Researcher: The target is a cupin type-2 domain-containing protein, with this sequence: MSVVHLLTHLPPDRSEEVMEELLSGRRFRVERIVSHGHVSPPGFWYDQAWHEWVLVLQGAARIVLAEPDETVALGPGDALLIPAHRRHRVDWTDPEQPTVWLAIHFD

The starting binder is a nanobody of 116 residues: QLQLVESGGGLVQAGGSMRLSCAASGSISGYWVGWHRQAPGKQRELVAAIRDFQTAYDDSVKGRFTISRDNTKNTVYLQMNSLKVEDTAVYYCARLKPGVFEVEYWGQGTQVTVSS

Backbone model:
């Protein structure tokens, strides 16, 4: 058993958003996501079969949800539950520093 | 070098349904795989993408197209229902770079023609 350090050893390549599985089971998956100004493509919306609980550990981001329309700003320590099939997109992540997310997907 | 081979295209009447398949020569687990389409005289556009249990769609196909995958066959499917003449395009399977939705590998494409 080893300790996982989520805020160290960040990916050196900032050109891509990096998604790393940390843990998974039959009905859940835990990922670390590291963004540097990365956003969802214009007009493209996530519509996911599982619920997602997302926590920002470092940096800053903005999530836009639809039906109903909501805009949520997230900084360190902020978390958001995105219910299954709730349409959403990321419209901003801080381009000046890494944004580190912990995402838990579950059914 | 990953290879992506599309199949299932053809001619269909408006209002009809069609299922496209994309067989990958290597693992697609953990990667976004997308269906792009290119209508005559238009740019290629991403219409649906899947990564494991996550799916995303362009507004133009919401409620009509469903992307899915078979984990045991390294195959991604696009179920297209309630087809419209404007869905006529060459459909390309693609594996995408994480986070930026840029294509890393393209398939050769399959023609879908929707007649009125």
């Amino acid at each position: 058993m080893s300790v996982v350090h989520l805020l160290t050893h960040l990916p050196p390549d900032r050109s891509e958003e990096v998604m790393e599985e940390l843990l998974s089971g039959r009905r859940f998956r835990v990922e670390r996501i590291v963004s540097h100004g990365h956003v969802s493509p214009p007009g493209f919306w996530y519509d996911q079969a599982w619920h997602e609980w997302v926590l920002v550990l470092q940096g800053a981001a903005r999530i836009v949800l639809a039906e109903p329309d909501e805009t949520v700003a997230l900084g360190p320590g902020d978390a958001l539950l995105i219910p299954a099939h709730r349409r959403h997109r990321v419209d901003w992540t801080d381009p000046e520093q890494p944004t580190v997310w912990l995402a838990i997907h579950f059914d | 070098q990953l290879q992506l081979v599309e199949s299932g295209g053809g001619l269909v009447q408006a209002g009809g349904s069609m299922r496209l398949s994309c067989a990958a020569s290597g693992s697609i687990s953990g990667y976004w795989v997308g269906w792009h389409r290119q209508a005559p005289g238009k740019q290629r556009e991403l219409v649906a993408a899947i990564r494991d249990f996550q799916t995303a769609y362009d507004d133009s196909v919401k409620g009509r197209f469903t992307i899915s995958r078979d984990n045991t066959k390294n195959t991604v499917y696009l179920q297209m229902n309630s087809l419209k003449v404007e869905d006529t395009a060459v459909y390309y399977c693609a594996r995408l770079k994480p986070g930026v939705f840029e294509v890393e590998y393209w398939g050769q494409g399959t023609q879908v023609t929707v007649s009125s």

How does it sit on the target?

Modeller: It has no reliably predicted position. All structures and outcomes here are computed, and none comes from a binding measurement. Residues are numbered sequentially along each chain, not by an antibody scheme.

Researcher: With R51→N in the binder's CDR2, does it attach better than before?

Modeller: No, it is predicted to attach less well. A long, positive side chain becomes a short, neutral one, but neither version has a dependable pose, so contacts cannot explain the loss.

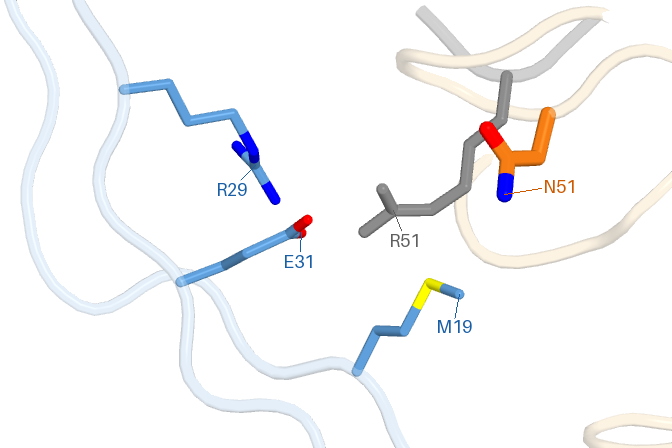
R51→N, with the old side chain in gray, the new one in orange, and target residues M19, R29 and E31 in blue. These views use one predicted model apiece and draw its polar contacts as dashes; a bond that most other predictions lack is treated as absent in the text.

Researcher: Is F101→L, in CDR3, likely to harm binding?

Modeller: Yes, it is predicted to be harmful. Leucine stays hydrophobic but gives up the aromatic ring. With the pose still uncertain, I cannot tie that to a contact.

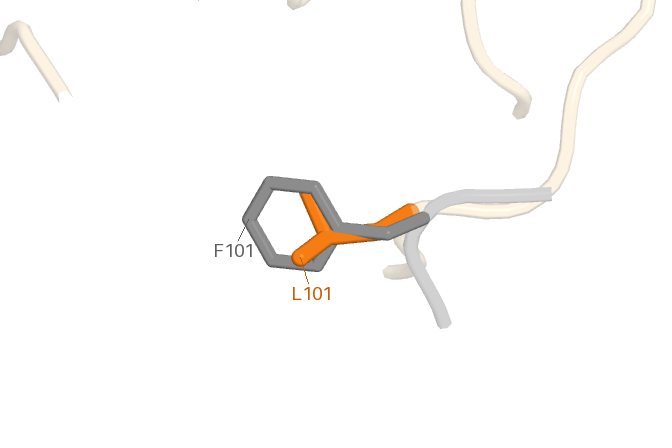
F101→L, with the old binder laid onto the new pose and no target residue near enough to draw.

Researcher: Estimate whether F101→M improves, impairs or maintains binding.

Modeller: It likely maintains predicted binding, so the starting design stays. Flexible methionine may replace a ring more easily than branched leucine does, though there is no trustworthy pose to support that.

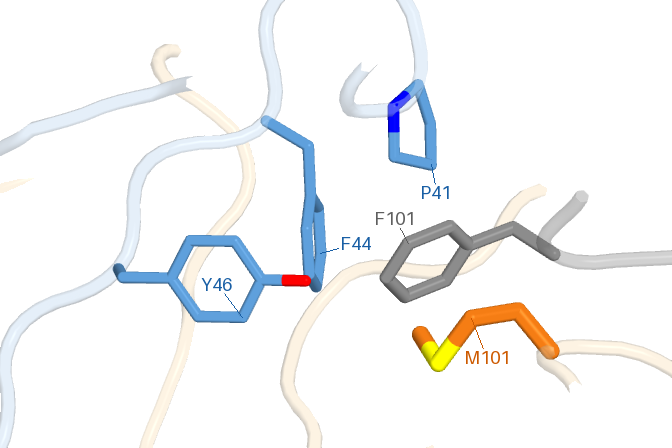
F101→M beside target residues P41, F44 and Y46.

Researcher: Does A56→L, in CDR2, compromise binding relative to the start?

Modeller: Yes, it compromises predicted binding. Leucine may be too bulky here, but the binder's placement remains unresolved.

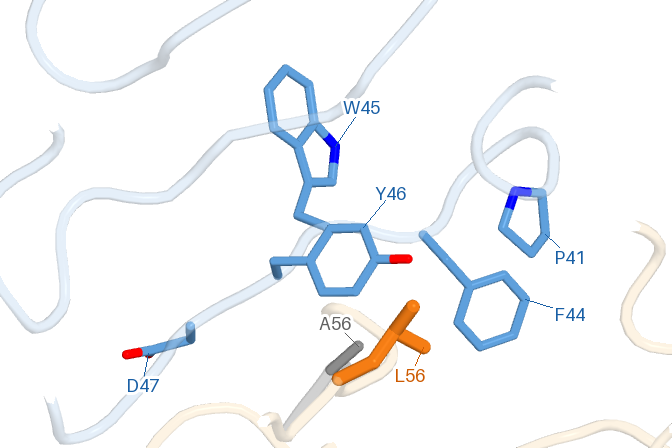
A56→L beside target residues P41, F44, W45, Y46 and D47.

Researcher: After Q54→R, also in CDR2, does the binder attach better?

Modeller: Yes, it is predicted to attach far better, and this becomes the best design so far. There is now a well-defined pose, in which R54 forms salt bridges with the target's E31 and E52, lies against M19 and H105, and hydrogen-bonds to H105. Arginine probably suits this acidic spot because it brings reach and a positive charge that glutamine lacks.

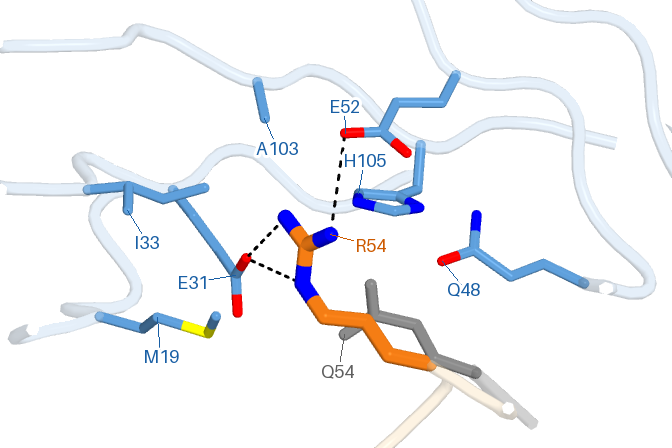
Q54→R among target residues including M19, E31, E52 and H105.

Researcher: On that background, is R51→K likely to be harmful?

Modeller: Yes, modelled binding weakens. The binder's R51 rests on the target's M19, hydrogen-bonds to its backbone and forms a salt bridge with E31. Lysine keeps only the packing, which suggests that positive charge alone is not enough here.

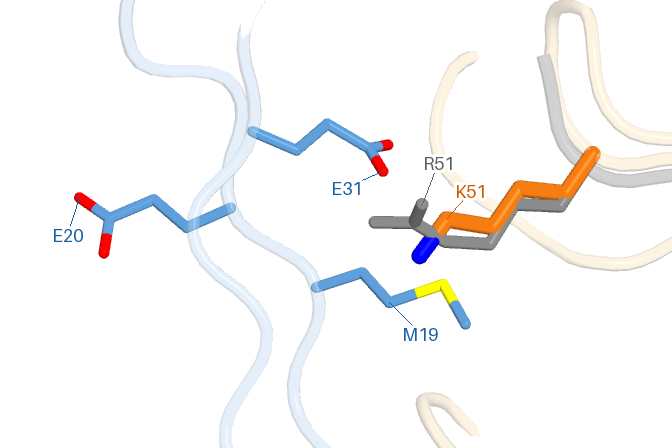
R51→K beside target residues M19, E20 and E31.

Researcher: Would R54→Y improve, impair or maintain binding?

Modeller: It is expected to impair it. Tyrosine hydrogen-bonds to the target's E31 and H105 and sits against both, as well as Y46. The salt bridges to E31 and E52 are gone, however, and neutral contacts apparently do not make up for them.

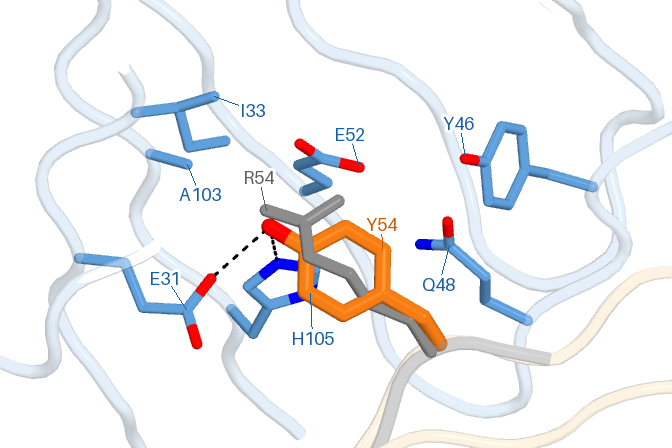
R54→Y among target residues including E31, Y46, E52 and H105.

Researcher: Does R54→V compromise binding relative to the best design so far?

Modeller: Yes, the prediction is worse. Valine touches only the target's Y46, losing all of arginine's contacts, and the binder's R51 loses its hydrogen bond to the backbone of target M19. A short, nonpolar side chain seems poorly matched to these glutamates.

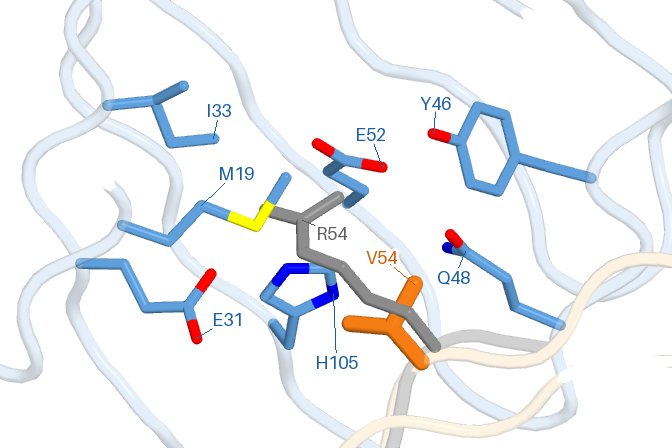
R54→V among target residues including M19, E31, Y46 and E52.

Researcher: Does the binder attach better with Y57→H, further along CDR2?

Modeller: No, it is predicted to attach far less well. Y57 pairs backbone to backbone with the target's W45 and leans on D47, whereas with histidine the binder has no reliable pose. Histidine could make the same backbone bond, so the tyrosine side chain may help hold this segment in place.

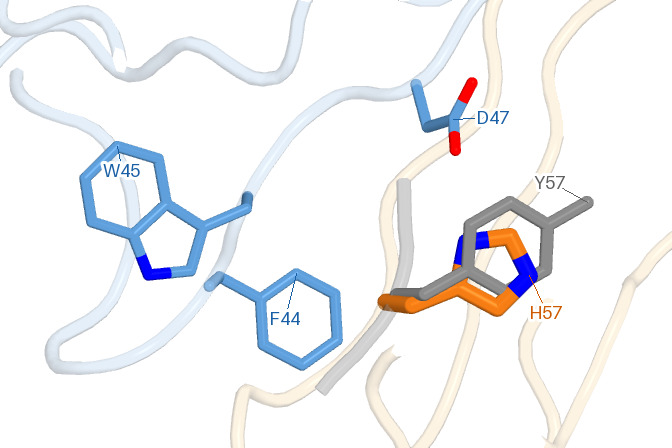
Y57→H beside target residues F44, W45 and D47.

Researcher: Is W32→P, in CDR1, likely to be harmful?

Modeller: No, it is predicted to be neutral, and it is not carried forward. Tryptophan lies against the target's Y46, while proline makes no lasting contact. The binder's R51 also loses its bond to the backbone of target M19, but its K97 gains contact with target E16. These changes may offset each other, or W32 may contribute little.

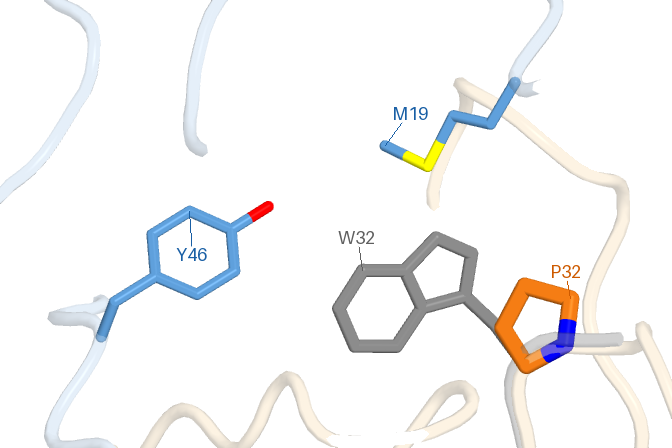
W32→P beside target residues M19 and Y46.

Researcher: Estimate the effect of R51→F on binding.

Modeller: Predicted binding is about maintained, and arginine stays. Phenylalanine keeps the packing on the target's M19 without the backbone hydrogen bond or the E31 salt bridge, and the binder's D52 comes near the target's E21, a like charge. Since lysine and asparagine both fare worse than arginine, a large, flat group against M19 may matter more than charge.

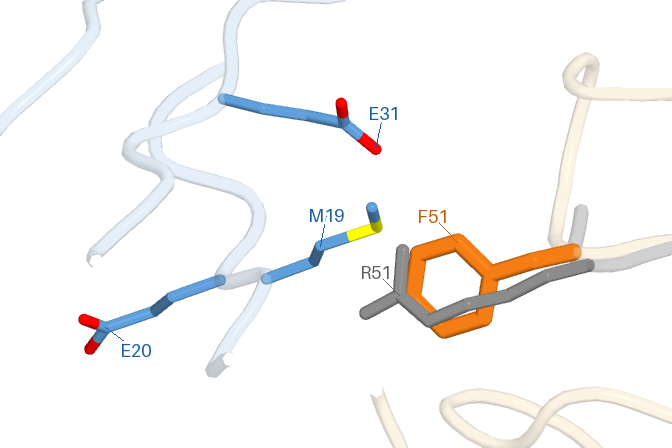
R51→F beside target residues M19, E20 and E31.

Researcher: Does A56→Y compromise binding?

Modeller: Yes, predicted binding drops sharply. Alanine fits against the target's F44 and Y46, and with tyrosine the binder can no longer be placed with confidence. Together with the leucine variant, this suggests that those rings leave room for only a small side chain.

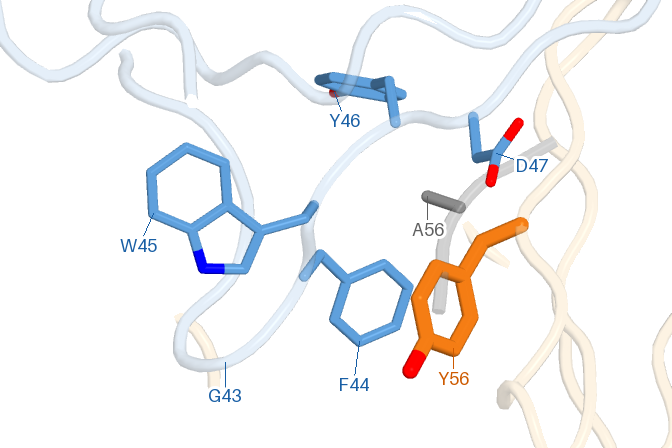
A56→Y beside target residues G43, F44, W45, Y46 and D47.

Researcher: With Y57→M, does the binder attach better?

Modeller: No, it is expected to attach far less well. The defined pose, with its contacts to the target's W45 and D47, is lost again. Neither a flexible hydrophobic chain nor histidine's smaller ring seems able to stand in for tyrosine.

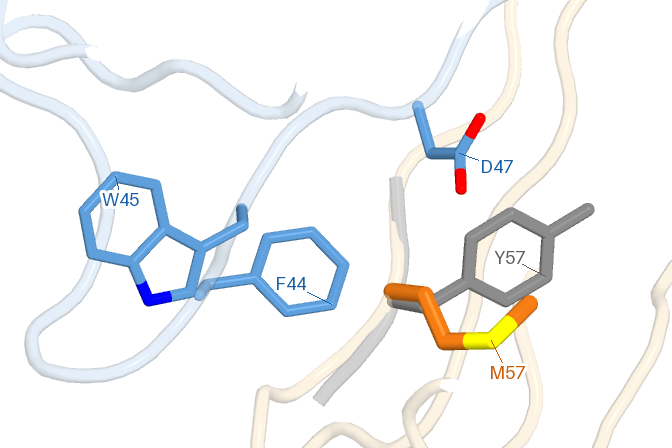
Y57→M beside target residues F44, W45 and D47.

Researcher: Is G99→Y, in CDR3, likely to harm binding?

Modeller: Yes, it is predicted to be harmful. Glycine only grazes the target's E17 and H38, while tyrosine lies against both, plus S15 and E16. Elsewhere, the binder's D58 gains contact with target F44, but its D59 loses a backbone hydrogen bond with target G43. The added bulk may shift the binder at a cost greater than the new packing repays.

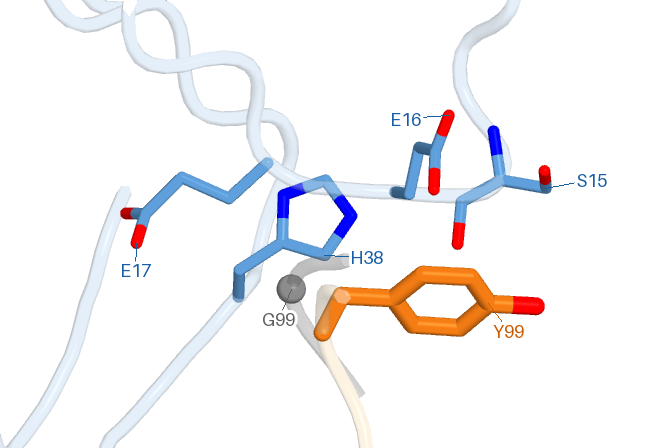
G99→Y beside target residues S15, E16, E17 and H38.

Researcher: Does the neighbouring substitution P98→G improve, impair or maintain binding?

Modeller: It greatly improves predicted binding, and joins R54 in the best design so far. Proline simply rests on the target's E16, whereas glycine uses its backbone to hydrogen-bond with E16 and with the backbone of E17. The binder's D59, K97 and V100 also gain packing on target G43, E16 and H38, respectively. Glycine has the backbone NH and flexibility that proline lacks, which probably lets CDR3 settle against this target loop.

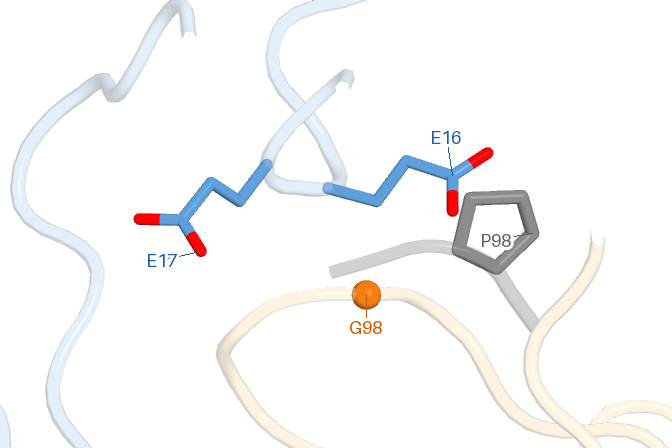
P98→G beside target residues E16 and E17.

Researcher: Does F53→V, in CDR2, compromise binding relative to that design?

Modeller: No, it is a predicted improvement, and it is kept. Phenylalanine contacts only the target's R29, while valine also meets W50 and H105. The binder's D52 gains packing on R29, although its R54 loses the hydrogen bond to H105. The smaller hydrophobic side chain may let this turn sit closer.

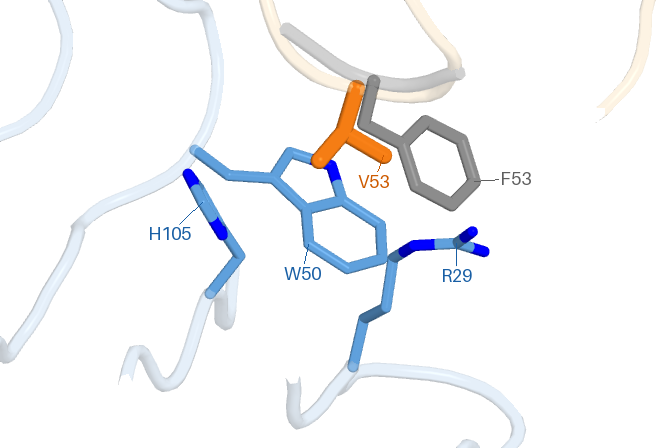
F53→V beside target residues R29, W50 and H105.

Researcher: After V100→L, in CDR3, does the binder attach better?

Modeller: No, it is predicted to attach about as before, so valine stays. Leucine trades the target's H38 for P41 and F44, and the backbones of binder residues 99 to 101 gain hydrogen bonds to target E16. Against that, the binder's G98 loses its bond to E16, its K97 and D59 lose their packing on E16 and G43, and its E102 comes near the like-charged E16. The gains and losses appear to cancel.

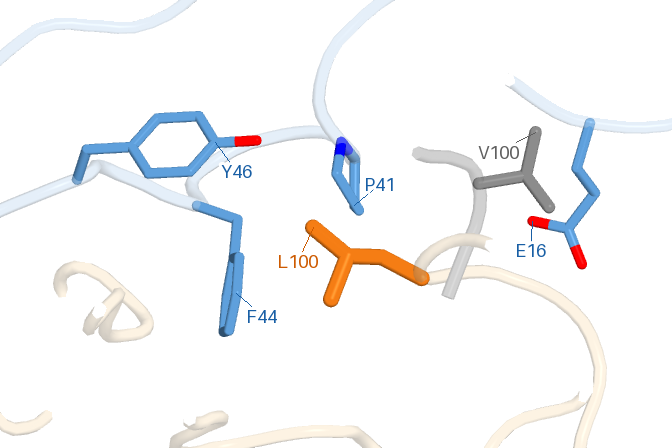
V100→L, with the old binder laid onto the new pose, beside target residues E16, P41, F44 and Y46.

Researcher: With V53 and G98 in place, is R54→Y likely to be harmful?

Modeller: Yes, predicted binding is far worse. Tyrosine sits against the target's M19, E31, Y46 and H105 and hydrogen-bonds to E31 and H105, but again forfeits the salt bridges with E31 and E52. Its loss on both backgrounds points to a need for positive charge here.

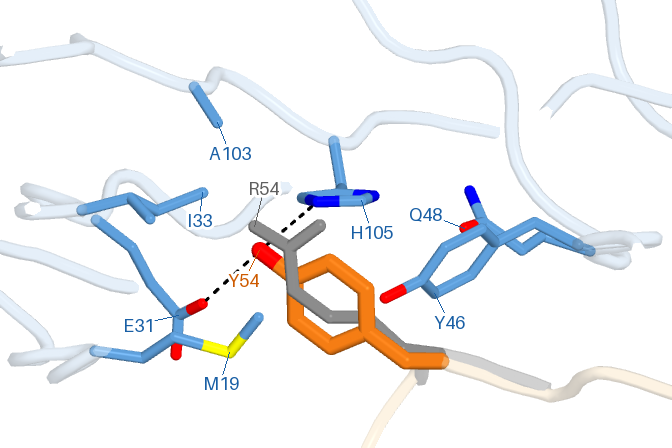
R54→Y among target residues including M19, E31, Y46 and H105.

Researcher: Which design is best overall?

Modeller: The variant with F53→V/Q54→R/P98→G, which has a confident modelled interface and is predicted to bind far better than the start: QLQLVESGGGLVQAGGSMRLSCAASGSISGYWVGWHRQAPGKQRELVAAIRDVRTAYDDSVKGRFTISRDNTKNTVYLQMNSLKVEDTAVYYCARLKGGVFEVEYWGQGTQVTVSS

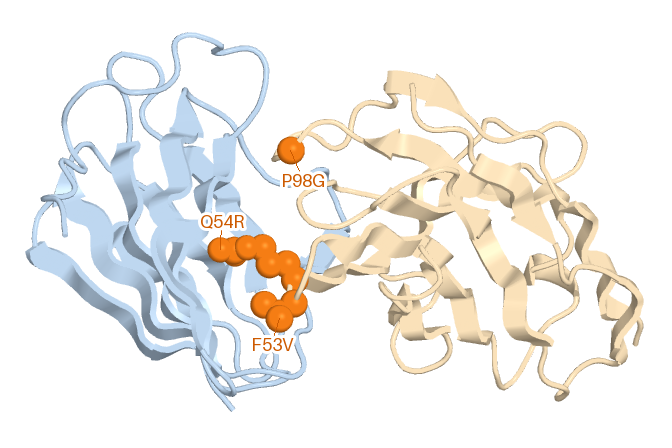
The whole final complex, with the target in pale blue, the binder in pale orange, and the side chains that differ from the start as orange spheres.

Researcher: What does this target want from a binder?

Modeller: The predictions favor an interface built around CDR2. They prefer arginine at binder position 54 to pair with the target's E31 and E52, a compact hydrophobic residue such as valine at 53, alanine at 56 against target F44 and Y46, and tyrosine at 57. Position 51 does best with a large, flat side chain, arginine or phenylalanine, on target M19. The binder's T55, Y57 and D59 also make backbone hydrogen bonds with target D47, W45 and G43, respectively.

In CDR3, they favor glycine at 98, bonding to the target's E16 and E17, and glycine over tyrosine at 99. The binder's F101 lies against target P41, F44 and Y46; on the starting design, methionine is tolerated there and leucine is not. Positions 32 and 100 accept the substitutions tried.

The predictions argue against removing the charge at 54, adding bulk at 56 or 99, replacing Y57, using lysine or asparagine at 51, or keeping proline at 98. Extra contacts do not reliably help when they cost a salt bridge or a backbone hydrogen bond.